The target is the dimerisation domain-containing protein of translation elongation factor EFTs/EF1B from Colossusvirus; the sequence here may be only one domain of it. In cells, elongation factor Ts helps recycle elongation factor Tu during protein synthesis.

Target sequence: MSVGRISTYTHSDKITPNKGAAVVKVTCQTDFAAKTDEFIAFADKVAKFSFASLVVAGDISGWKQVIESFPDLEEERQALSKTLKETVTVEDIVILTL

The binding site centres on a helix whose exposed face is largely greasy: F49, F51, A52, V55, V56 and A57, with K48 at one end. Around it lie a polar strand edge (Y9, H11, K19), the loop residues D13 and I15, and a second patch formed by E68, S69, F70 and P71. A binder must cover a hydrophobic ridge and also satisfy charges and exposed backbone at its borders.

The binder is a nanobody, a single antibody domain with three variable loops (CDR1 to CDR3). Its residues are numbered sequentially along the chain, not by an antibody scheme.

Starting binder: QVKLEESGGGSVQTGGSLRLTCAASGRTSGIIAMGWFRQAPGKEREFVSGISWSSGITGYADSVKGRFTISRDNAKNTVDLQMNSLKPEDTAIYYCAAFDMSSGPGVYRLREYWGQGTQVTVSS

Predicted complex (target, then binder):
């Protein structure tokens, strides 16, 4: 059983509500770290940027591809790990579109 | 609010070239990515090529790799798609898209913008 957060983002446009979604699994070691505002905000940002990567790459195979498009996210992951003194890992990314 | 305008579409014979331009205007400071999609009659819209605004990393659909090149001009807020070795299968309406990420108190907001489309027709 992992410690961390499952974060979700549901994407809509003006015409089609709920046309896509991203689900990301971000892990750490303690429940205390996972409940911090900084950890939650990072996980939510990962979900949104993962969805946005579709405009750059057309499909998403995982964290490595997301950070090729948006390398600042990897810097943010590393900074968060340092601040929390825990290993923060983006384990899984799943994207569905209509 | 971001506004996208495509230009450069037209008709060309197989093997020809066209260059599409997408110009972004309005509040463009939040743009994080731009790209091109296309839709042929009776088919679903499909990804063609994209570029990350911050990193400059580009992506291409397999069907266009080696033939199409995407580039950006940050000073003009434009993205170009150079289309070489065009095939009849490339015939479609080409749409420019942008994702904008702006922050407000407590959240980032992801917004999507689309241009009106420009027709590309490749004849035999």
């Amino acid at each position: 059983m992992s410690v961390g957060r499952i974060s979700t983002y549901t994407h809509s446009d003006k015409i089609t509500p709920n046309k896509g979604a991203a689900v990301v699994k971000v892990t750490c070691q303690t429940d205390f770290a996972a409940k911090t505002d900084e950890f939650i905000a990072f996980a939510d940002k990962v979900a949104k940027f993962s969805f946005a990567s579709l405009v750059v790459a057309g499909d998403i195979s995982g964290w490595k591809q997301v950070i090729e498009s948006f390398p600042d996210l990897e810097e943010e992951r590393q900074a968060l790990s340092k601040t929390l003194k825990e290993t923060v890992t983006v384990e899984d990314i799943v994207i569905l579109t209509l | 609010q971001v506004k996208l305008e495509e230009s450069g579409g037209g008709s060309v014979q197989t093997g020809g070239s066209l260059r599409l331009t997408c110009a972004a205007s309005g509040r463009t400071s939040g743009i994080i990515a731009m790209g091109w999609f296309r839709q042929a009659p009776g088919k679903e819209r499909e990804f063609v090529s994209g570029i990350s605004w911050s990193s400059g990393i580009t992506g291409y659909a397999d069907s266009v790799k080696g033939r199409f090149t995407i580039s950006r001009d940050n000073a003009k807020n434009t993205v170009d798609l150079q289309m070489n070795s065009l095939k009849p299968e490339d015939t479609a309406i080409y749409y420019c898209a942008a994702f904008d990420m702006s922050s407000g108190p407590g959240v980032y907001r992801l917004r999507e913008y689309w241009g009106q489309g420009t027709q590309v027709t490749v004849s035999s």

In this design, I32, A33 and F99 sit against the helix, S52 and S55 reach S69, and E112 faces H11 and K19. Structures and outcomes alike are computed by a prediction model, not measured, and real binding may differ. Each variant is compared with the best design so far, the reference.

## Variant 1: G35R and E112Q

Mutation G35R is in CDR1, where the binder's glycine only grazes the target's V55. E112Q is in CDR3, where the glutamate hydrogen-bonds to H11 and forms a salt bridge with K19, though it also sits near the like-charged D13. Variant G35R, E112Q behaves as a badly compromised binder in the prediction, so the reference stays. The model finds no reliable placement, so new contacts cannot be read. One plausible factor is that glutamine lacks the negative charge that pairs with K19.

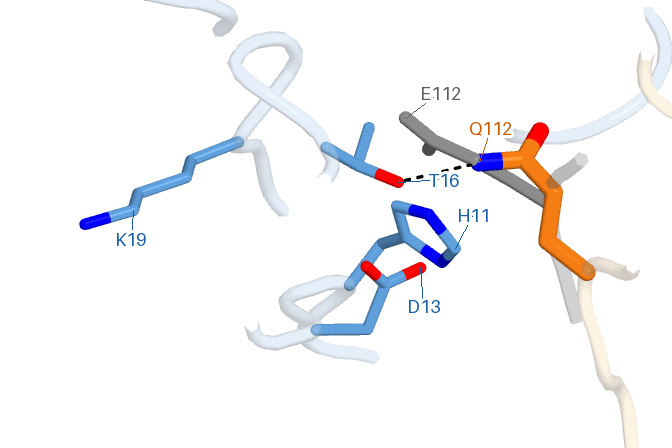
Close-up of E112Q, with the old side chain gray, the new one orange and target residues H11, D13, T16 and K19 blue. The close-ups each come from a single predicted structure, whose polar contacts are dashed; the description keeps to bonds found in a majority of the models.

## Variant 2: G59F, F99W and Y108F

The binder's G59, in CDR2, shares a backbone-to-backbone hydrogen bond with the target's V56. In CDR3, F99 lies against F51, A52 and V55, while the Y108 side chain hydrogen-bonds to K45 and its backbone bonds to K48. Flagging G59F, F99W, Y108F: probably much looser than the reference, which is kept. No dependable arrangement emerges at any of the three sites. The bulk of phenylalanine in place of glycine may crowd the backbone contact at 59, but the three changes cannot be separated.

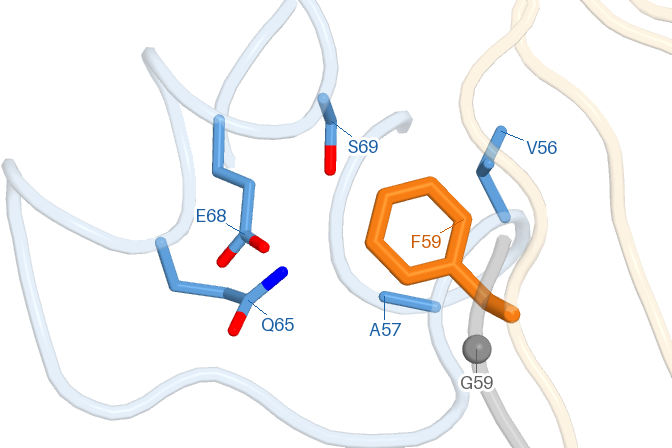
Close-up of G59F, with target residues V56, A57, Q65, E68 and S69.

## Variant 3: G50W and S55H

Both mutations are in CDR2. The binder's G50 lightly brushes V55 and V56; the S55 side chain hydrogen-bonds to the backbone of S69, and the residue rests on P71. Scoring of G50W, S55H against the target places it far below the reference in predicted binding, and neither change is carried forward. The predicted complex is too uncertain to show what replaces the old contacts. Tryptophan is far larger than glycine, so a clash with the helix is a reasonable suspicion.

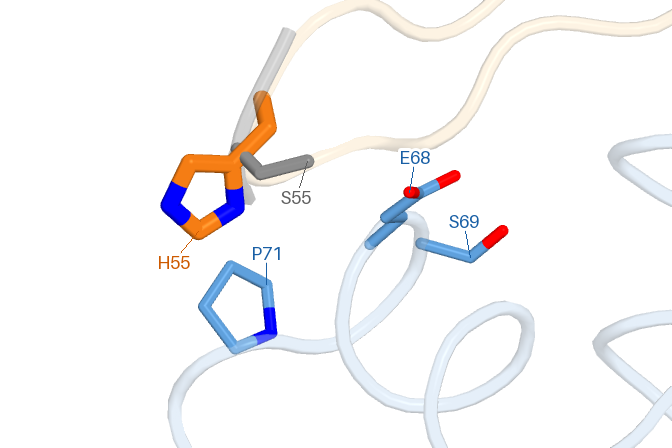
Close-up of S55H, with target residues E68, S69 and P71.

## Variant 4: S52I and E112K

The binder's S52, in CDR2, touches V56 and S69 and hydrogen-bonds through its side chain to the backbone of S69. E112 is again the residue facing H11, D13 and K19. Variant S52I, E112K behaves as a severely compromised binder by prediction; the reference is unchanged. Its interface cannot be resolved with confidence. Lysine reverses the charge at 112 and would probably repel K19, while isoleucine removes a hydroxyl at 52, so either change could contribute.

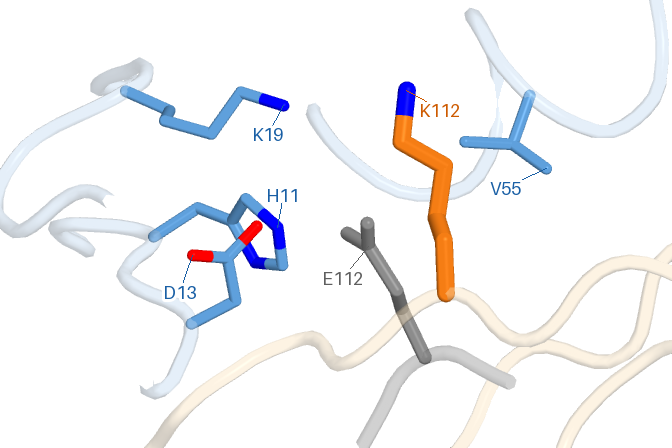
Close-up of E112K, with target residues H11, D13, K19 and V55.

## Variant 5: A33V, A97H and E112D

In CDR1, the binder's A33 rests on V55. In CDR3, A97 makes slight contact with V55, and E112 engages H11 and K19. Flagging A33V, A97H, E112D: probably indistinguishable from the reference, so the earlier design is retained. V33 now reaches V55, V56 and F70, H97 finds no lasting partner, and D112 keeps the bond to H11 but not the contact with K19. The binder's F47 shifts from V56, A57 and G58 to V55, and W114 gains I15. The added contacts at 33 may offset what the shorter acid at 112 gives up.

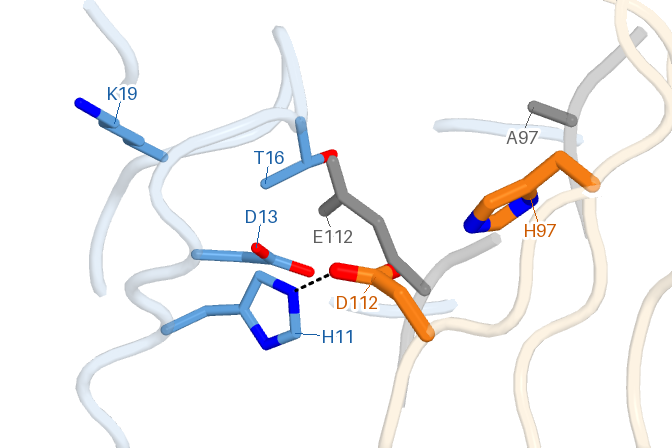
Close-up of E112D and A97H, with target residues H11, D13, T16 and K19.

## Variant 6: I32M, S55P and F99K

The binder's I32 nestles against F49 and F70, S55 bonds to the backbone of S69 and touches P71, and F99 covers F51, A52 and V55. Scoring of I32M, S55P, F99K against the target places it far below the reference in the prediction, and the reference holds. No trustworthy set of new contacts is available. A charged lysine is likely a poor substitute for an aromatic ring on the greasy helix, although the other two mutations may share the blame.

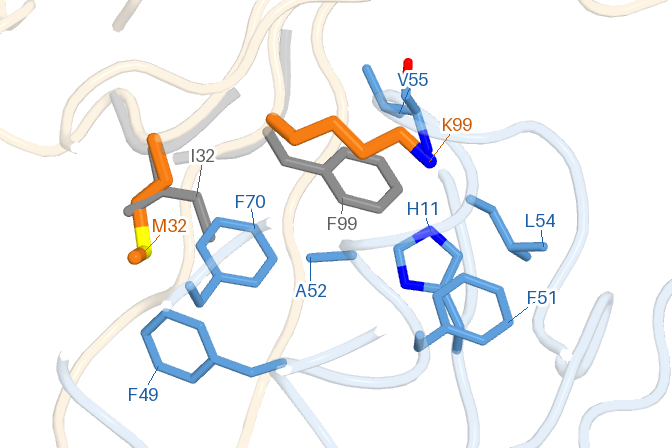
Close-up of F99K and I32M, with the variant laid onto the earlier design's pose and target residues H11, F49, F51, A52, L54, V55 and F70.

## Variant 7: S54T, I57F and Y108A

The binder's S54 and I57 are in CDR2: S54 only skims S69 and F70, and I57 rests on E68. In CDR3, the Y108 side chain bonds to K45 and its backbone to K48. Variant S54T, I57F, Y108A behaves as an improved binder in the model. All three mutations are carried forward in a new reference. F57 now covers V56 as well as E68, T54 still only skims its neighbours, and A108 keeps the backbone bond to K48 while losing K45. S52 no longer touches V56. The larger hydrophobic surface at 57 may help, but nothing here isolates it.

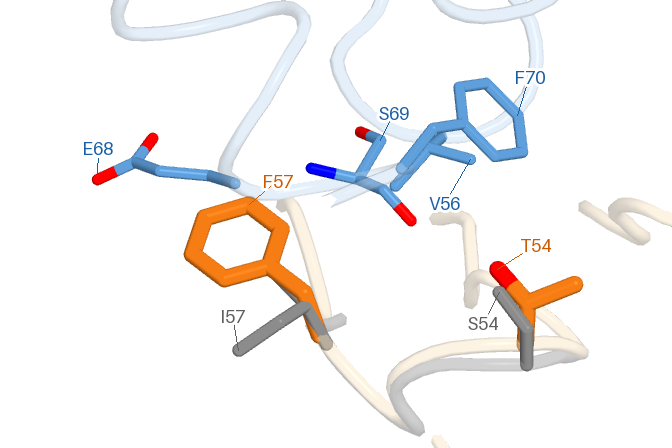
Close-up of I57F and S54T, with target residues V56, E68, S69 and F70.

## Variant 8: M34F, G35S and G50R

All three binder residues are near the middle of the helix: M34 and G35 make slight contact with V55, and G50 with V55 and V56. Flagging M34F, G35S, G50R: probably far looser than the reference, which remains in place. The model does not settle on an interface, so the fate of each contact is unknown. A long, charged arginine replacing glycine beside a hydrophobic helix is a likely source of trouble.

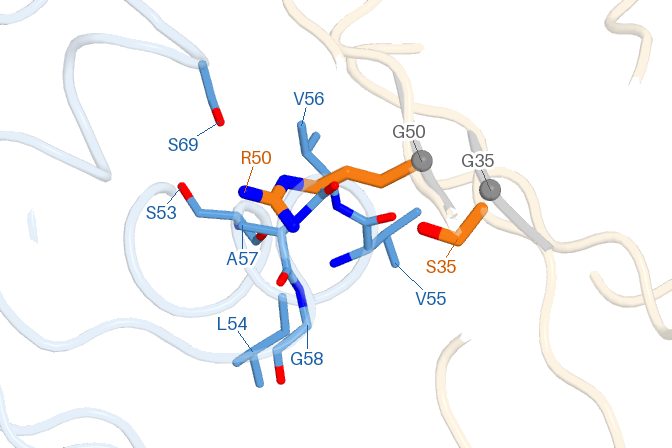
Close-up of G50R and G35S, with the variant laid onto the earlier design's pose and target residues S53, L54, V55, V56, A57, G58 and S69.

## Variant 9: A33F and G50A

The binder's A33 rests on V55, and G50 lightly meets V55 and V56. Scoring of A33F, G50A against the target places it well below the reference in predicted binding, so both mutations are dropped. Again, the new contacts are not defined. Valine at 33 is tolerated in an earlier combination, so the much greater size of phenylalanine may be the problem, but G50A is present too.

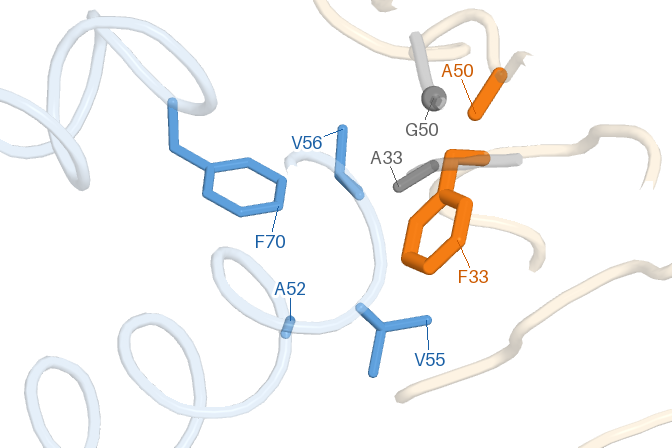
Close-up of A33F and G50A, with target residues A52, V55, V56 and F70.

## Variant 10: F57R, A108W and L110W

The binder's F57 covers V56 and E68, A108 bonds through its backbone to K48, and L110 sits against Y9, F51 and A52. Variant F57R, A108W, L110W behaves as a strongly compromised binder in the prediction; the reference stands. This time there are contacts to read. R57 touches E68 and bonds to its backbone, W108 covers K45 and K48 and keeps the backbone bond, and W110 bonds to Y9 and H11 but loses F51. Elsewhere, S55 loses its bond to E68 and E112 its salt bridge with K19. Those losses may matter, but the contacts do not fully explain so large a drop.

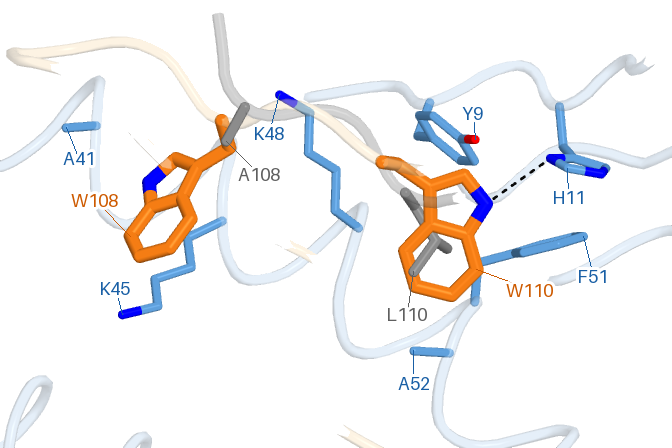
Close-up of L110W and A108W, with target residues Y9, H11, A41, K45, K48, F51 and A52.

## Variant 11: I51W, S55H and L110Y

In CDR2, the binder's I51 grazes V55 and V56, while the S55 side chain bonds to the backbone of both E68 and S69. In CDR3, L110 covers Y9, F51 and A52. Flagging I51W, S55H, L110Y: probably much looser than the reference, which is kept. The prediction leaves the replacements without a clear position. All three new side chains are larger, so crowding is plausible, with no way to say where it begins.

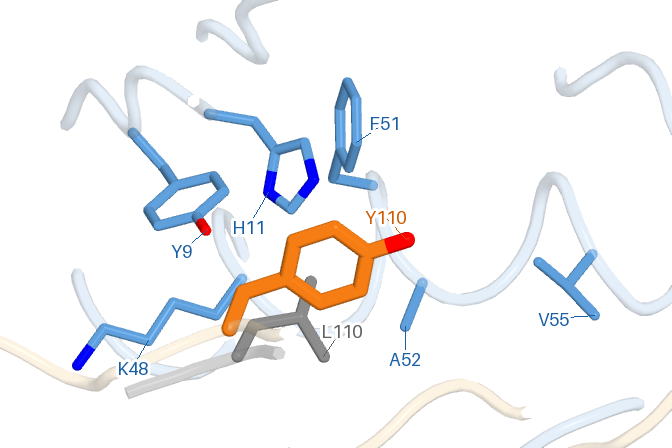
Close-up of L110Y, with the variant laid onto the earlier design's pose and target residues Y9, H11, K48, F51, A52 and V55.

## Variant 12: G35L, G50N and F57N

The binder's G35 and G50 lie close to the helix with little contact, and F57 covers V56 and E68. Scoring of G35L, G50N, F57N against the target places it far below the reference by prediction, and nothing is adopted. The modelled interface is too unsure to interpret. Asparagine at 57 is smaller and more polar than phenylalanine, so it probably covers V56 less well; the two glycine changes may also contribute.

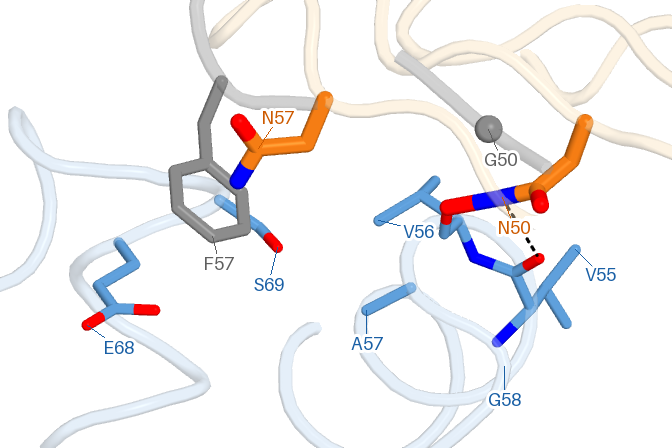
Close-up of G50N and F57N, with target residues V55, V56, A57, G58, E68 and S69.

## Variant 13: I32V and L110S

The binder's I32 meets F49 and F70, and L110 meets Y9, F51 and A52. Variant I32V, L110S behaves as a binder equivalent to the reference, as far as the model can tell, and the reference is not replaced. V32 keeps both aromatic contacts. S110 gives up the greasy ones but hydrogen-bonds to H11, while F99 picks up Y9 and loses V55. The new polar bond may compensate for the lost hydrophobic contact.

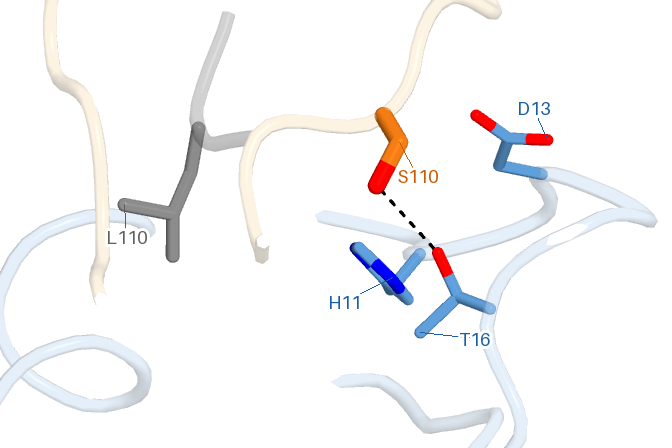
Close-up of L110S, with the old binder laid onto the new pose and target residues H11, D13 and T16.

## Variant 14: M34E and G35N

The binder's M34 and G35, neighbours in CDR1, each make only slight contact with V55. Flagging M34E, G35N: probably tighter than the reference. Both mutations join the design, which becomes the new reference. The N35 side chain hydrogen-bonds to the backbone of V55, and G50 now shares a backbone-to-backbone bond with V56. E34 has no lasting target contact, and A33 and F37 let go of V55. The new bond at 35 is the likeliest benefit, though E34 was not tested apart from it.

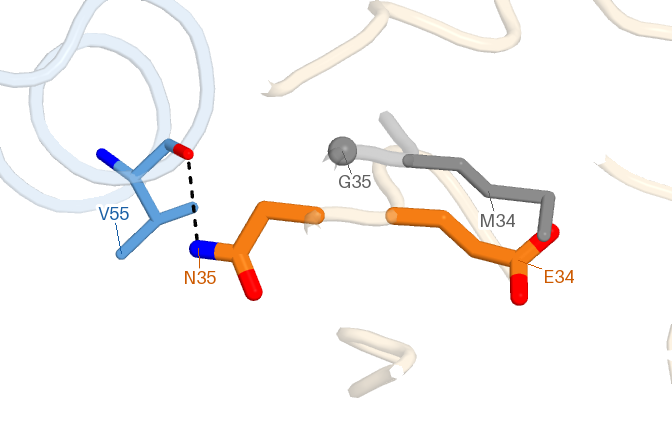
Close-up of G35N and M34E, with target residue V55.

## Variant 15: F57N and M101L

In the current reference, the binder's F57 lies on E68 and S69, and M101, in CDR3, covers K48 and F49. Scoring of F57N, M101L against the target places it far below the reference in predicted binding, so F57 and M101 stay. Neither new residue can be placed with confidence. Losing the aromatic surface at 57 may weaken this edge, but M101L is an equally untested suspect.

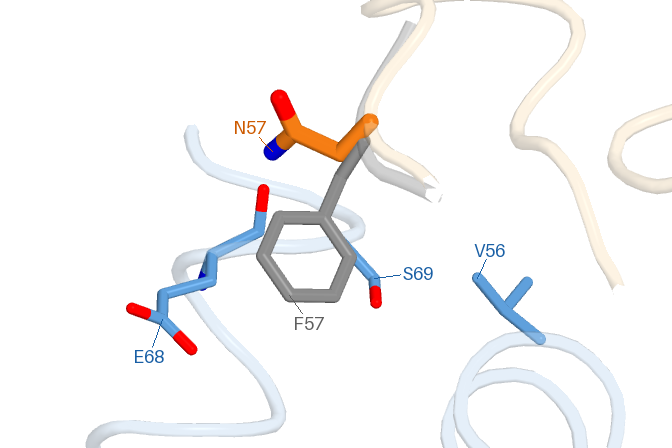
Close-up of F57N, with the variant laid onto the earlier design's pose and target residues V56, E68 and S69.

## Variant 16: I51M, S55N and L110I

The binder's I51 just reaches V56. The S55 side chain bonds to the backbone of E68 and S69, and L110 covers Y9, H11 and A52 while its backbone bonds to Y9. Variant I51M, S55N, L110I behaves as a heavily compromised binder in the model, and the reference is unchanged. Much of the interface survives: I110 keeps its contacts and adds F51, and M51 still just reaches V56. But N55 keeps only the bond to E68, G50 loses its bond to V56, and I32 leaves F49. The lost hydrogen bonds may contribute, although they hardly account for the full size of the fall.

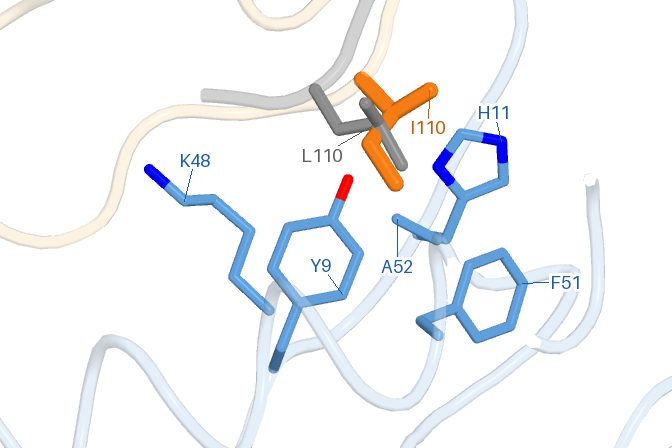
Close-up of L110I, with target residues Y9, H11, K48, F51 and A52.

## Variant 17: N35V, G50Q and S55R

All three binder residues make hydrogen bonds in the reference: N35 to the backbone of V55, G50 backbone-to-backbone with V56, and S55 to the backbone of E68 and S69. Flagging N35V, G50Q, S55R: probably far looser than the reference, which is retained. No stable picture of the new contacts appears. Valine's side chain cannot hydrogen-bond, so the link to V55 is presumably lost, alongside whatever the two larger residues disturb.

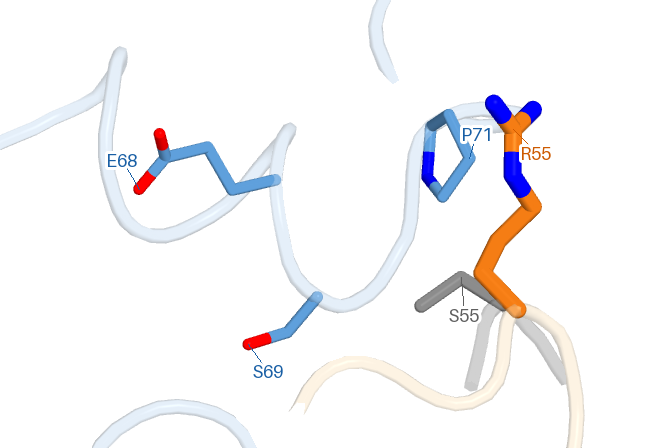
Close-up of S55R, with the variant laid onto the earlier design's pose and target residues E68, S69 and P71.

## Variant 18: G59I, V107A and L110V

The binder's G59 makes light contact with V56 and A57, V107 has no steady target contact, and L110 covers Y9, H11 and A52. Scoring of G59I, V107A, L110V against the target places it far below the reference in the prediction, and all three are set aside. The new interface remains undefined. The added bulk at 59 is a reasonable suspect, since V107 was not touching the target and L110V is a modest change.

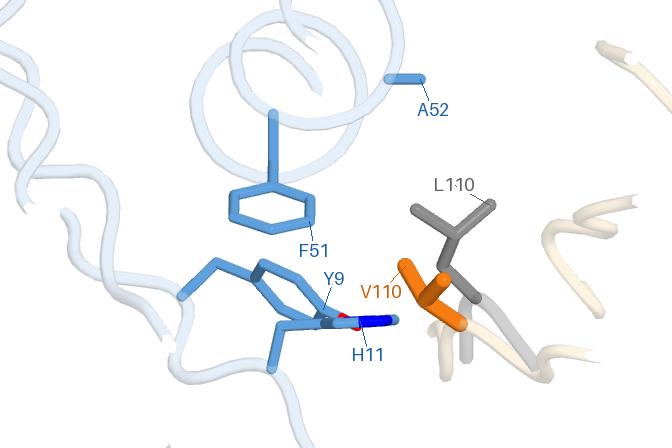
Close-up of L110V, with the variant laid onto the earlier design's pose and target residues Y9, H11, F51 and A52.

## Variant 19: G59L and L110W

The same binder positions, G59 beside V56 and A57 and L110 against Y9, H11 and A52, now both receive larger residues. Variant G59L, L110W behaves as a gravely compromised binder by prediction, and the reference stands. The model offers no firm contacts for either residue. Excess bulk is the simplest explanation, but its location is unresolved.

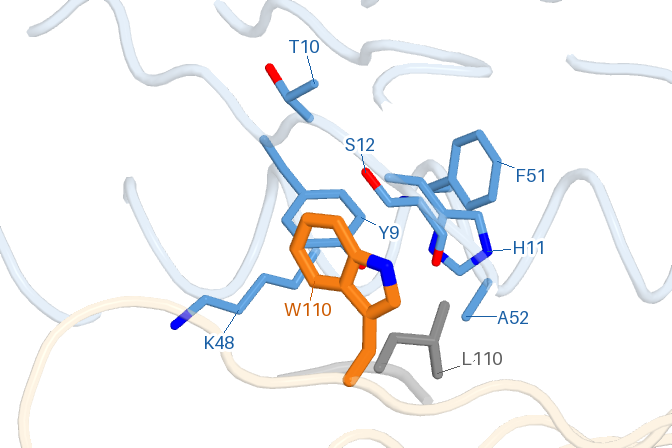
Close-up of L110W, with the variant laid onto the earlier design's pose and target residues Y9, T10, H11, S12, K48, F51 and A52.

## The overall best

The best design is the reference set by M34E and G35N, which also carries S54T, I57F and Y108A. It is predicted to bind better than the starting nanobody.

Final binder: QVKLEESGGGSVQTGGSLRLTCAASGRTSGIIAENWFRQAPGKEREFVSGISWTSGFTGYADSVKGRFTISRDNAKNTVDLQMNSLKPEDTAIYYCAAFDMSSGPGVARLREYWGQGTQVTVSS

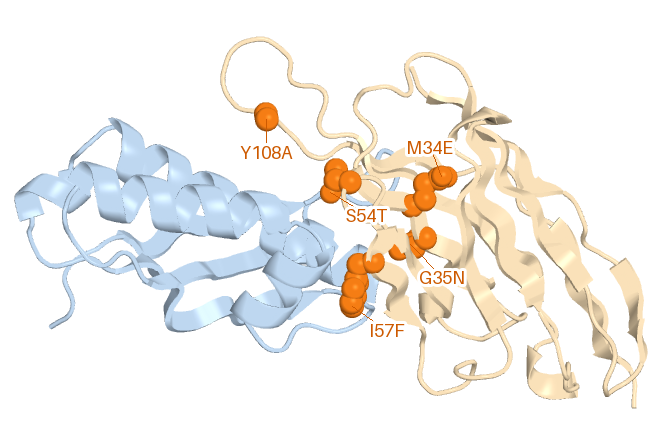
The whole final complex, with the target pale blue, the binder pale orange and the side chains that differ from the start shown as orange spheres.

## What this target wants from a binder

The predictions favor a hydrophobic centre with precise polar contacts around it. Against the helix and its aromatic neighbours, I32, F99 and M101 supply greasy surface. Valine is also tolerated at 32, while the replacements tried at 99 and 101 appear only in failing combinations. Position 57 favors phenylalanine, which covers the patch around E68 and S69; arginine and asparagine there both accompany large predicted losses.

Close to V55 and V56, space seems scarce. The predictions favor keeping glycine at 50 and 59, since every replacement tried, even alanine at 50, sits in a much weaker combination. Position 33 accepts valine, but phenylalanine looks risky. Position 35 favors asparagine, whose side chain can bond to the V55 backbone; arginine, serine, leucine and valine all coincide with large losses.

At the borders, small hydroxyl side chains at 52 and 55 suit the exposed backbone of S69, and 55 also reaches E68. An acid at 112 suits H11 and K19: aspartate holds level, whereas glutamine and lysine appear in failing variants. At 108 the backbone bond to K48 survives without the tyrosine side chain. Position 110 is harder to read: serine holds level, yet isoleucine fails in company despite good contacts, so leucine is the cautious choice.

Avoid bulk beside the helix, lost or reversed charge at 112, and larger side chains at 55. Most mutations were tested together, so these are leads to test singly, not settled rules.